An arginine on a helix of the target, a KTSC domain-containing protein from an uncultured Acetatifactor species, lies where the two chains of an antibody Fv meet. The starting heavy chain covers the beginning of that helix and a neighbouring hydrophobic patch, while the light chain faces a second arginine and the loop beyond.

Target sequence: MQESESTQEKEDGTIRHISFYSGIIQTMGYDPQYALLEIRLVGDGKVRQYSDVPEETWYHLRESYHPDTYYRRHICGCYKEYVVLEGSA

Starting antibody: VH: EVKLDETGGGLVQPGRPMKLSCVASGFSFTYAYFNWVRQSPEKGLEWVAQIENQGDDSETYYSDSVKGRFTISRDDSKSSVYLQMNNLRVEDMGIYYCTGDLYNEEYWGQGTSVTVSS VL: DVVMTQTPLSLPVSLGDQASISCRSSQSLEDSPGVIDLRWYLQKPGQSPKVLIYKVSNRQSGVPDRFSGSGSGTDFTLKISRVEAEDLGVYFCSQELDHKYTFGGGTKLEIK

Folding the sequences together gives this model.
């Protein structure tokens, strides 16, 4: 499992993602102003946005020894999810 | 279409080993977590073991009733999950189901029957 | 170990009735962040269990909206708003804490 940080907070209303190579998470980002968590899954091509996510949850996910388990247990089905497709490249 | 196909059950004498196999198709095996769950008239549904996806180091967990005797494993190149059962007891008898969980979707196989008879 | 107790053991209904099935745990199912991994299953005769509800109230894909789950702490309920013939069978709840799972003993939904 690899982890690296390559970016920071949002610009122009978009959430900046960090690279976060867990088994299922490719990149993720958090906007503390709006309590929005975004996750791009490996091989999915989609960005999933979760609303009303406490900032503490963002830090716990980043620091988790088992981030795929954390995502399954504490993110999926726990917050309202919106699918955001990345634009064409 | 998701499918989980268990094989390897049958009749076994107490104290002997048996290995169950589960072949999965129709979803991204590498990202899924798997469990074995057994069902008997005496005990109902009883969880046996779990193996996490490769990204969580394929960590394993066992019920207390089987710890030390059973080993769950996976071979992602074959889309397969295994349950090695050693030193089988009459109490281990039942239908064994393979289950998989991917992105909030849980799937169950048809089950394979294990009979432990002295 | 967390014990899951289901009531009633048998629930006779007429088609079109509302049905309500209870599941009670021997301790709170809330993990440290407050998340509850409580699931509901239906097992029809001769079939394996199939998931209906996960995390108390979320329907799995393909599950009709006449099924709803609710509850908190130790008390959980599955409701079926209008029972159909395909809903007959045995319903189970399950919980997970710290990678350990336990199941309820089942509730048989059957025609009067």
């Amino acid at each position: 499992m690899q982890e690296s940080e390559s970016t920071q907070e949002k610009e122009d209303g978009t959430i900046r993602h960090i690279s976060f190579y867990s088994g299922i998470i490719q990149t993720m980002g958090y906007d503390p102003q709006y309590a929005l968590l975004e996750i791009r899954l490996v091989g999915d091509g989609k960005v999933r946005q979760y609303s009303d996510v406490p900032e503490e949850t963002w830090y716990h996910l980043r620091e988790s020894y088992h981030p795929d388990t954390y995502y399954r247990r504490h993110i999926c089905g726990c917050y309202k999810e919106y699918v955001v497709l990345e634009g064409s490249a | 279409e998701v499918k989980l196909d268990e094989t390897g059950g049958g009749l076994v004498q107490p104290g002997r080993p048996m290995k169950l196999s589960c072949v999965a198709s129709g979803f991204s095996f590498t990202y899924a977590y798997f469990n074995w769950v057994r069902q008997s008239p005496e005990k109902g549904l009883e969880w046996v073991a779990q193996i996490e996806n490769q990204g969580d180091d394929s960590e394993t967990y066992y019920s207390d009733s089987v710890k030390g005797r059973f080993t769950i494993s996976r071979d992602d190149s074959k889309s397969s999950v295994y349950l090695q059962m050693n030193n089988l007891r009459v109490e281990d008898m039942g239908i064994y189901y393979c289950t998989g969980d991917l992105y909030n979707e849980e799937y169950w196989g048809q089950g394979t029957s294990v009979t432990v008879s002295s | 170990d967390v014990v899951m107790t289901q009531t009633p053991l048998s629930l006779p209904v007429s088609l079109g009735d509302q049905a309500s099935i209870s599941c009670r745990s021997s301790q709170s199912l809330e993990d440290s962040p407050g998340v509850i991994d409580l699931r509901w299953y239906l097992q029809k005769p001769g079939q394996s269990p199939k998931v209906l509800i996960y995390k108390v109230s979320n329907r799995q894909s393909g599950v009709p909206d006449r099924f709803s789950g609710s509850g908190s702490g130790t008390d959980f309920t599955l409701k079926i708003s209008r029972v159909e013939a395909e809903d007959l069978g045995v319903y189970f709840c399950s919980q997970e804490l710290d990678h350990k799972y336990t199941f309820g003993g089942g509730t048989k939904l059957e025609i009067k």

All structures and outcomes here are computed predictions, with no assay behind them. Numbering is sequential along each chain. Antibody residues are marked heavy-chain or light-chain, and the template is the best design so far.

## Design 1: heavy-chain D56E

In CDR-H2, heavy-chain D56 rests against target H66 and the like-charged D68, hydrogen-bonding to T69 and the D68 and T69 backbone. Predicted engagement of the target stays about the same with D56E. Glutamate adds a bond to target H66, but contacts lost elsewhere may offset it. The template stands.

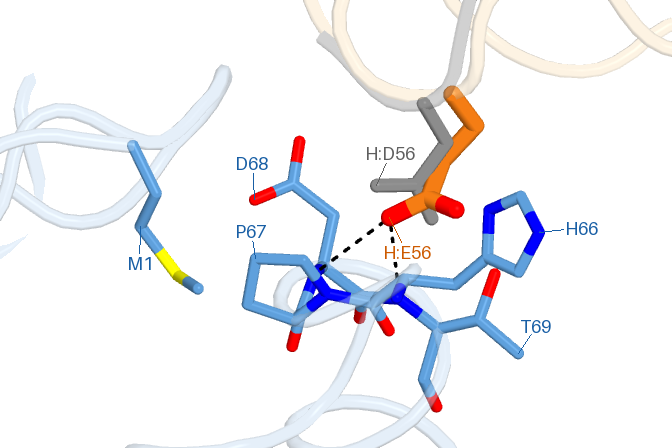
Heavy-chain D56E near target H66, D68 and T69, with the old side chain gray, the new one orange and the target blue. Only one of the repeated predictions is pictured each time, with dashes for its possible hydrogen bonds; the text goes by what most predictions agree on, which may be fewer bonds.

## Design 2: heavy-chain Y31F/N53S

Heavy-chain Y31, in CDR-H1, covers target G23, I24 and V42, while heavy-chain N53 touches and hydrogen-bonds to target D68. In the model, Y31F/N53S seems to bind about as strongly as the template, which is retained. Phenylalanine covers the same patch and serine keeps the bond, suggesting that the tyrosine hydroxyl adds little.

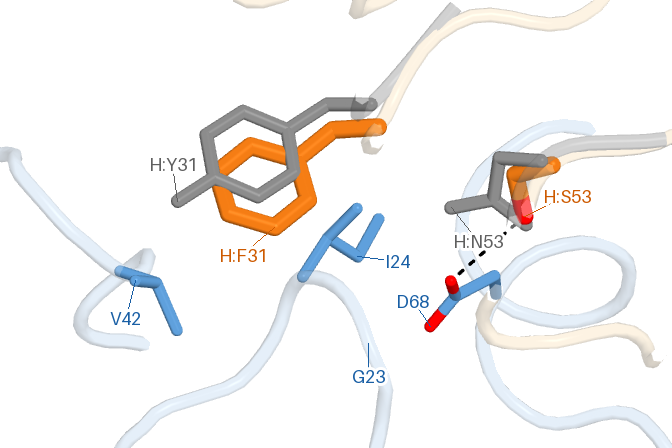
Heavy-chain Y31F/N53S with target G23, I24, V42 and D68.

## Design 3: light-chain R39F/K55E

Light-chain R39 sits near the like-charged target R72. Light-chain K55, in CDR-L2, bonds to the backbone of target R72, R73 and C76. Our model suggests that R39F/K55E hinders recognition, and it is dropped. No reliable pose emerges. Glutamate cannot donate hydrogen bonds to backbone carbonyls as lysine does, a plausible cause, though neither change is tested alone.

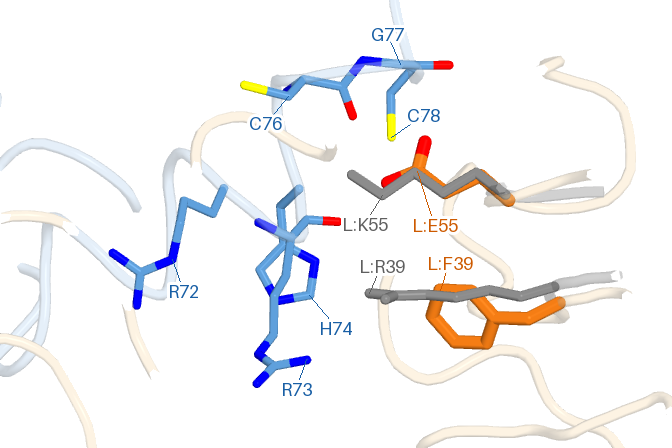
Light-chain R39F/K55E with target R72, R73 and C76.

## Design 4: heavy-chain Y33P/E52D

Heavy-chain Y33 lies against target D68 and R72 and bonds to the D68 and T69 backbone; heavy-chain E52 bonds to target T69. Y33P/E52D is predicted to be binding-neutral and is not kept. Proline retains only the contact with target R72, and the shorter aspartate scarcely reaches T69. New polar contacts elsewhere with both target arginines may compensate.

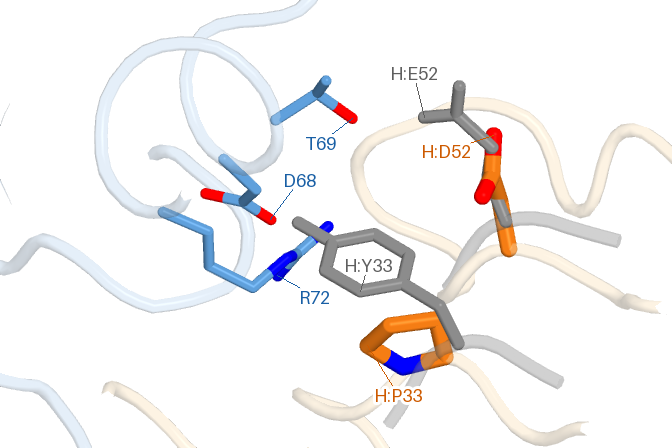
Heavy-chain Y33P/E52D with target D68, T69 and R72.

## Design 5: heavy-chain Y31Q/Y33L

These changes replace two CDR-H1 tyrosines, one over the target I24 patch and one beside target D68 and R72. Predicted engagement intensifies, and Y31Q/Y33L enters the template. Glutamine still touches target I24 but also bonds to the G23 and V42 backbone, while leucine leans on R72. Target R72 gains hydrogen bonds too, and heavy-chain Y103 reaches target Y71. Satisfying exposed backbone groups may help, but the credit belongs to the pair.

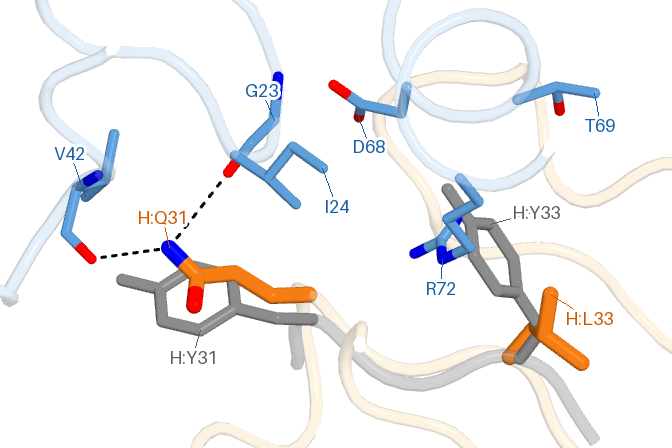
Heavy-chain Y31Q/Y33L with target G23, I24, V42 and R72.

## Design 6: heavy-chain L33D

Heavy-chain L33 touches only target R72. The L33D variant seems, by prediction, to bind about as well as the template and is set aside. One might expect a salt bridge, but the pose shifts and aspartate finds no lasting partner. Heavy-chain L102 and Y103 move against target R72, perhaps making up the difference.

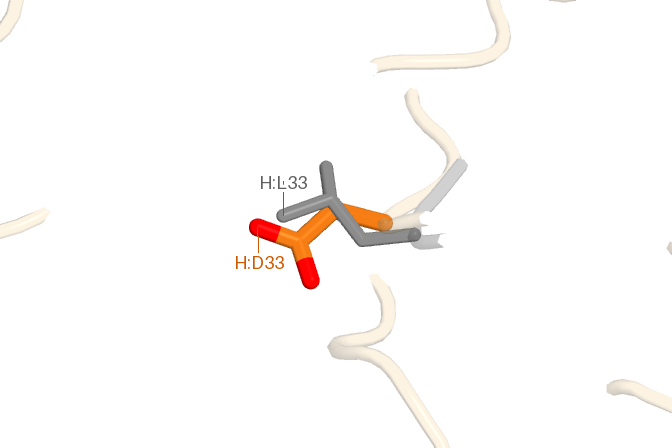
Heavy-chain L33D, with the old binder laid onto the new pose and no target residue close enough to draw.

## Design 7: heavy-chain N104G

In CDR-H3, heavy-chain N104 touches target C76 and bonds to E81. Our model suggests that N104G has little effect on recognition, so asparagine stays. Glycine only grazes target C76, implying that these side-chain contacts contribute little overall.

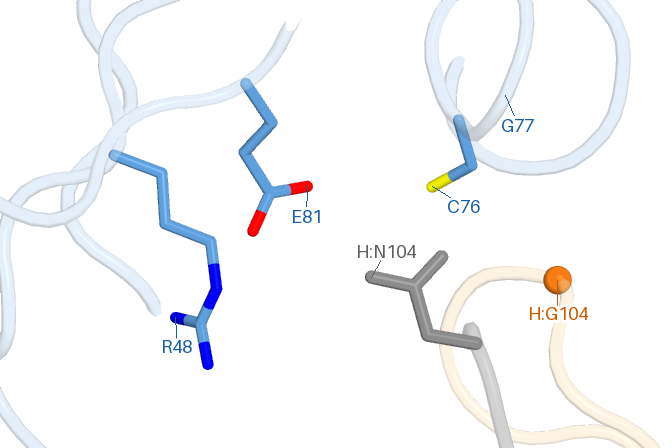
Heavy-chain N104G with target C76 and E81.

## Design 8: heavy-chain D101E/light-chain K55E

Heavy-chain D101 hardly reaches target R72, whereas light-chain K55 holds the target backbone at the helix end. D101E/K55E is a predicted loss for binding and is discarded. There is no dependable pose to inspect. Sharing light-chain K55E with design 3 casts suspicion on that charge reversal without isolating it.

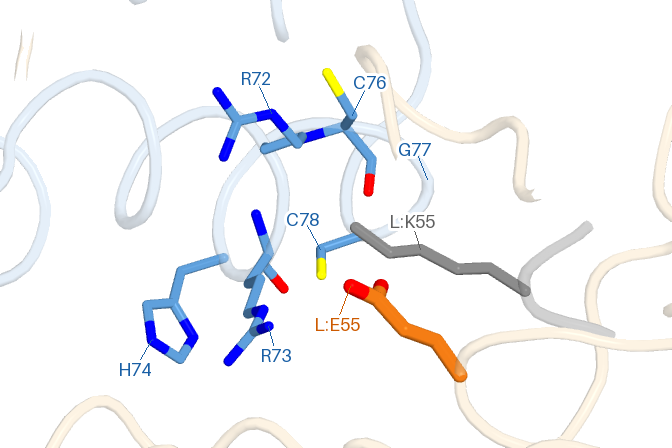
Light-chain K55E with target R72, R73 and C76.

## Design 9: heavy-chain L33P/D56Y

Heavy-chain L33 meets target R72, and heavy-chain D56 bonds to the backbone of target D68 and T69. Computed engagement wanes with L33P/D56Y, leaving the template in place. The pose is uncertain. Proline was tolerated in design 4, in a different setting, so the likelier problem is tyrosine replacing a carboxylate suited to the free backbone NH groups at a helix start.

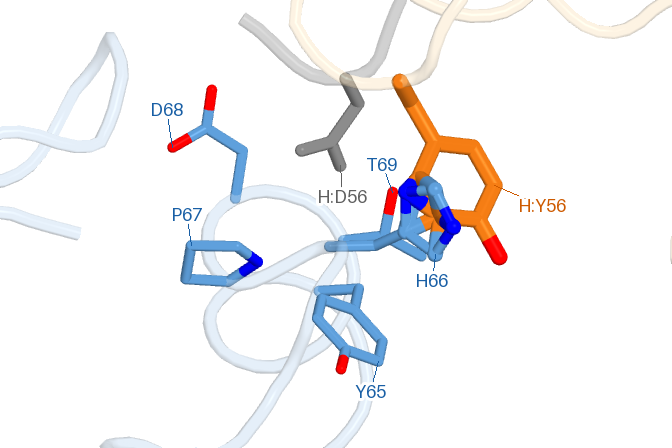
Heavy-chain D56Y with target H66, D68 and T69.

## Design 10: heavy-chain D56E

Heavy-chain D56, still against target H66, D68 and T69, again becomes glutamate, now alongside heavy-chain Q31 and L33. The modelled variant seems to bind more strongly than the template and replaces it. Glutamate keeps the backbone bonds and adds one to target H66. That bond also appeared in design 1, so contacts alone do not explain the gain; the surrounding changes apparently matter.

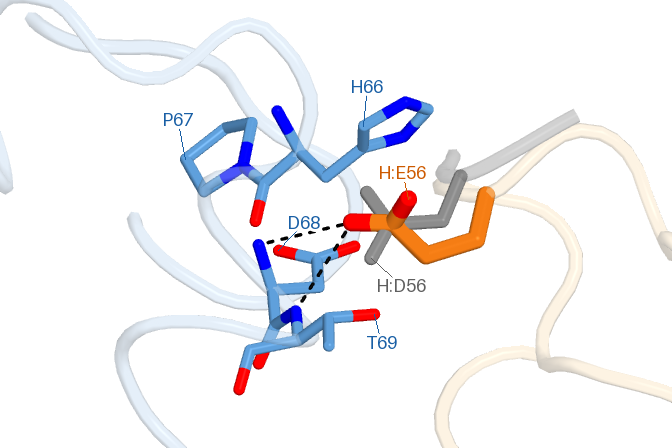
Heavy-chain D56E with target H66, P67, D68 and T69.

## Design 11: light-chain P33D

In CDR-L1, light-chain P33 rests on target H74. Our model suggests that P33D leaves recognition much as it was, and it is not adopted. Aspartate keeps the contact and adds a hydrogen bond to that histidine, which may merely repay the cost of shedding water.

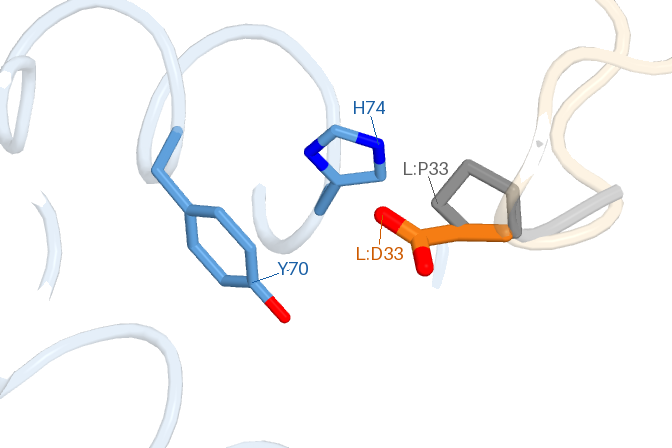
Light-chain P33D with target Y70 and H74.

## Design 12: light-chain P33E/D98W

Light-chain P33 contacts target H74, while light-chain D98, in CDR-L3, just brushes target R73. P33E/D98W is a predicted gain for binding, and both changes carry forward. Glutamate bonds to target H60 and Y70 and lies against Y70 and H74; tryptophan makes no consistent contact. Reaching farther than aspartate may be what counts, although an indirect contribution from tryptophan remains possible.

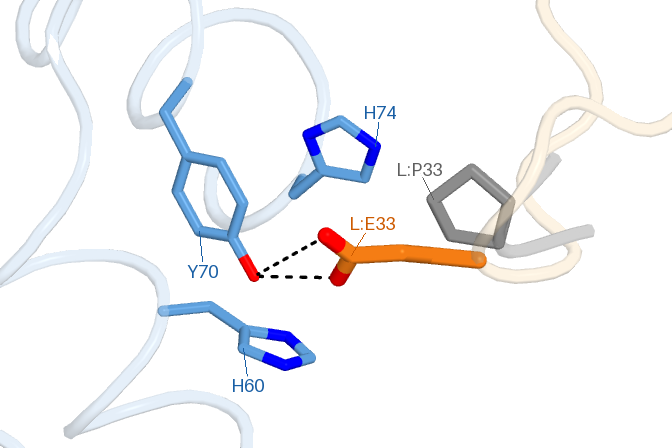
Light-chain P33E with target H60, Y70 and H74.

## Design 13: light-chain E96W

Light-chain E96 forms a salt bridge with target R73. Predicted engagement persists essentially unchanged with E96W, so the template keeps glutamate. Tryptophan makes only glancing contact with the arginine, suggesting that the bridge brings little net benefit.

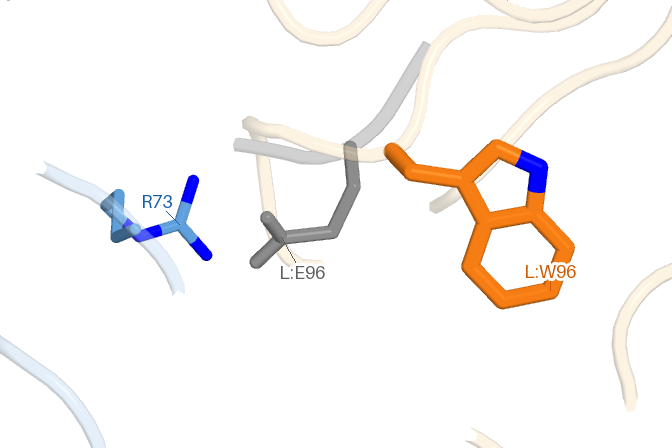
Light-chain E96W with target R73.

## Design 14: heavy-chain E52Y

Heavy-chain E52 now forms a salt bridge with target R72 as well as bonding to T69. The E52Y variant seems to bind less strongly in the model and is rejected. Tyrosine lies against target T69 but makes neither polar interaction, which probably explains the decline.

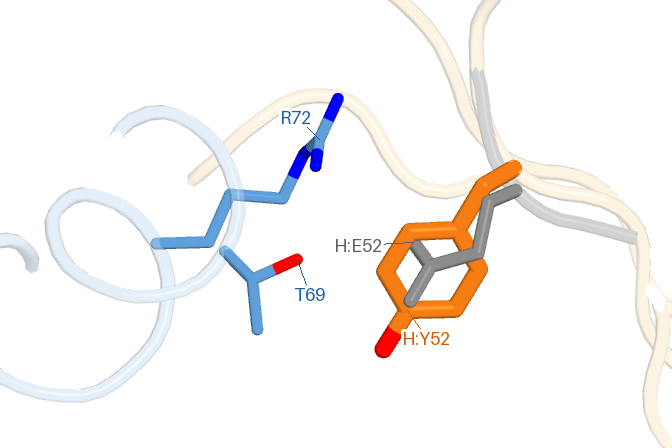
Heavy-chain E52Y with target T69 and R72.

## Design 15: heavy-chain Y103S

Heavy-chain Y103, in CDR-H3, sits on the hydrophobic patch of target I24, L41 and Y71. Our model suggests that Y103S hardly affects recognition, and the template holds. Serine only skims the patch, so the aromatic ring may contribute less than its contacts imply.

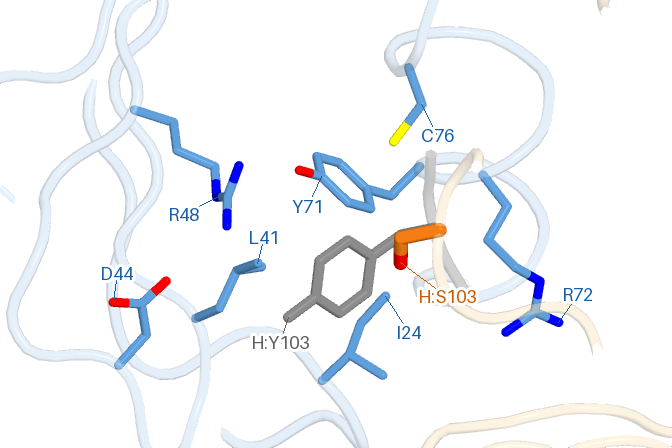
Heavy-chain Y103S with target I24, L41, Y71, R72 and C76.

## Design 16: heavy-chain E52Y/light-chain V35F

Heavy-chain E52 pairs with target T69 and R72, and light-chain V35 nestles against target H74 and C78. E52Y/V35F is a large predicted loss for binding, and neither change is kept. Tyrosine again forfeits the polar interactions, while phenylalanine touches the same residues as valine. The steeper fall than in design 14 hints that its bulk is unwelcome, though the contacts do not show why.

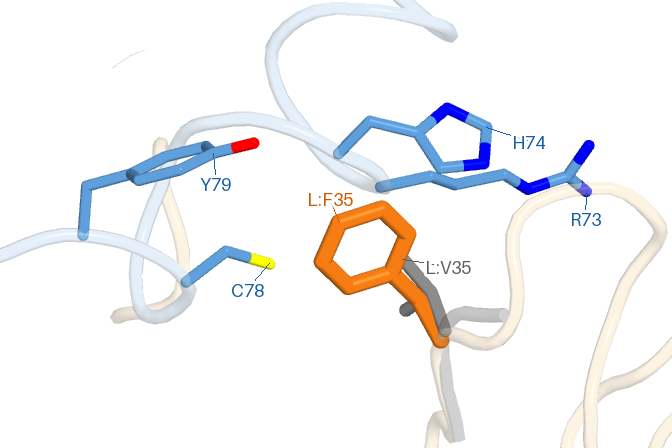
Light-chain V35F with target H74 and C78.

## Design 17: heavy-chain Y103L

Heavy-chain Y103, over target I24, L41 and Y71, now becomes leucine. Predicted engagement strengthens, and Y103L joins the template. Leucine contacts target I24, Y71, R72 and C76, and heavy-chain N104 gains a bond to the target R72 backbone. A compact hydrophobic side chain plausibly fits better than tyrosine while filling space that serine leaves empty.

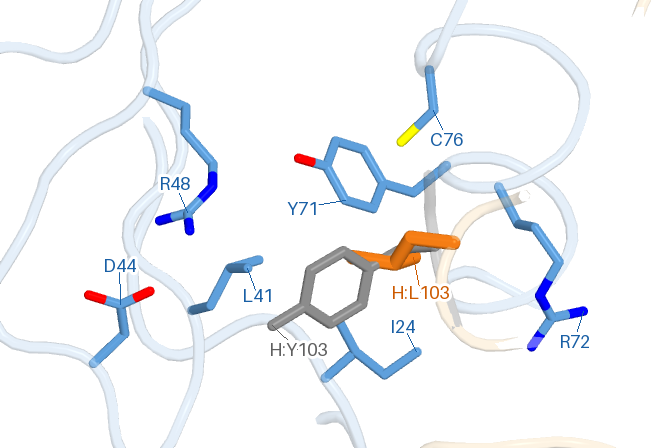
Heavy-chain Y103L with target I24, L41, Y71, R72 and C76.

## What the target wants

Design 17 is the best overall, with a confidently modelled interface and far better predicted binding than the start. It carries heavy-chain Y31Q/Y33L/D56E/Y103L and light-chain P33E/D98W.

Final antibody: VH: EVKLDETGGGLVQPGRPMKLSCVASGFSFTQALFNWVRQSPEKGLEWVAQIENQGEDSETYYSDSVKGRFTISRDDSKSSVYLQMNNLRVEDMGIYYCTGDLLNEEYWGQGTSVTVSS VL: DVVMTQTPLSLPVSLGDQASISCRSSQSLEDSEGVIDLRWYLQKPGQSPKVLIYKVSNRQSGVPDRFSGSGSGTDFTLKISRVEAEDLGVYFCSQELWHKYTFGGGTKLEIK

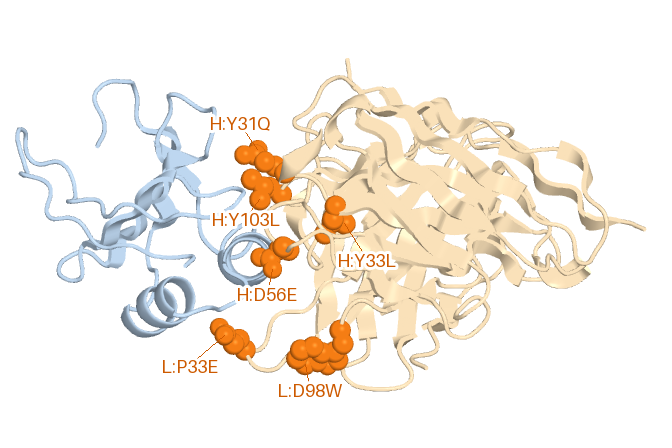
The final complex, with the target pale blue, the binder pale orange and changed side chains as orange spheres.

The predictions favor holding both ends of the target helix by its backbone, with heavy-chain E56 at D68 and T69 and light-chain K55 at R72, R73 and C76. Target R72 suits an acidic partner, heavy-chain E52, with compact hydrophobic neighbours. Of these, heavy-chain L103 also covers target I24 and Y71, while heavy-chain L33 appears more replaceable. At the edges, long polar side chains are favored: heavy-chain Q31 for the target G23 and V42 backbone, and light-chain E33 for target H60 and Y70, though each arrives with a second change.

The predictions argue against tyrosine at heavy-chain position 52 and, less directly, against tyrosine at heavy-chain 56, phenylalanine at light-chain 35 and charge reversal at light-chain 55. An extra hydrogen bond or a nearby opposite charge does not by itself ensure a predicted gain; reach and context appear to matter as much.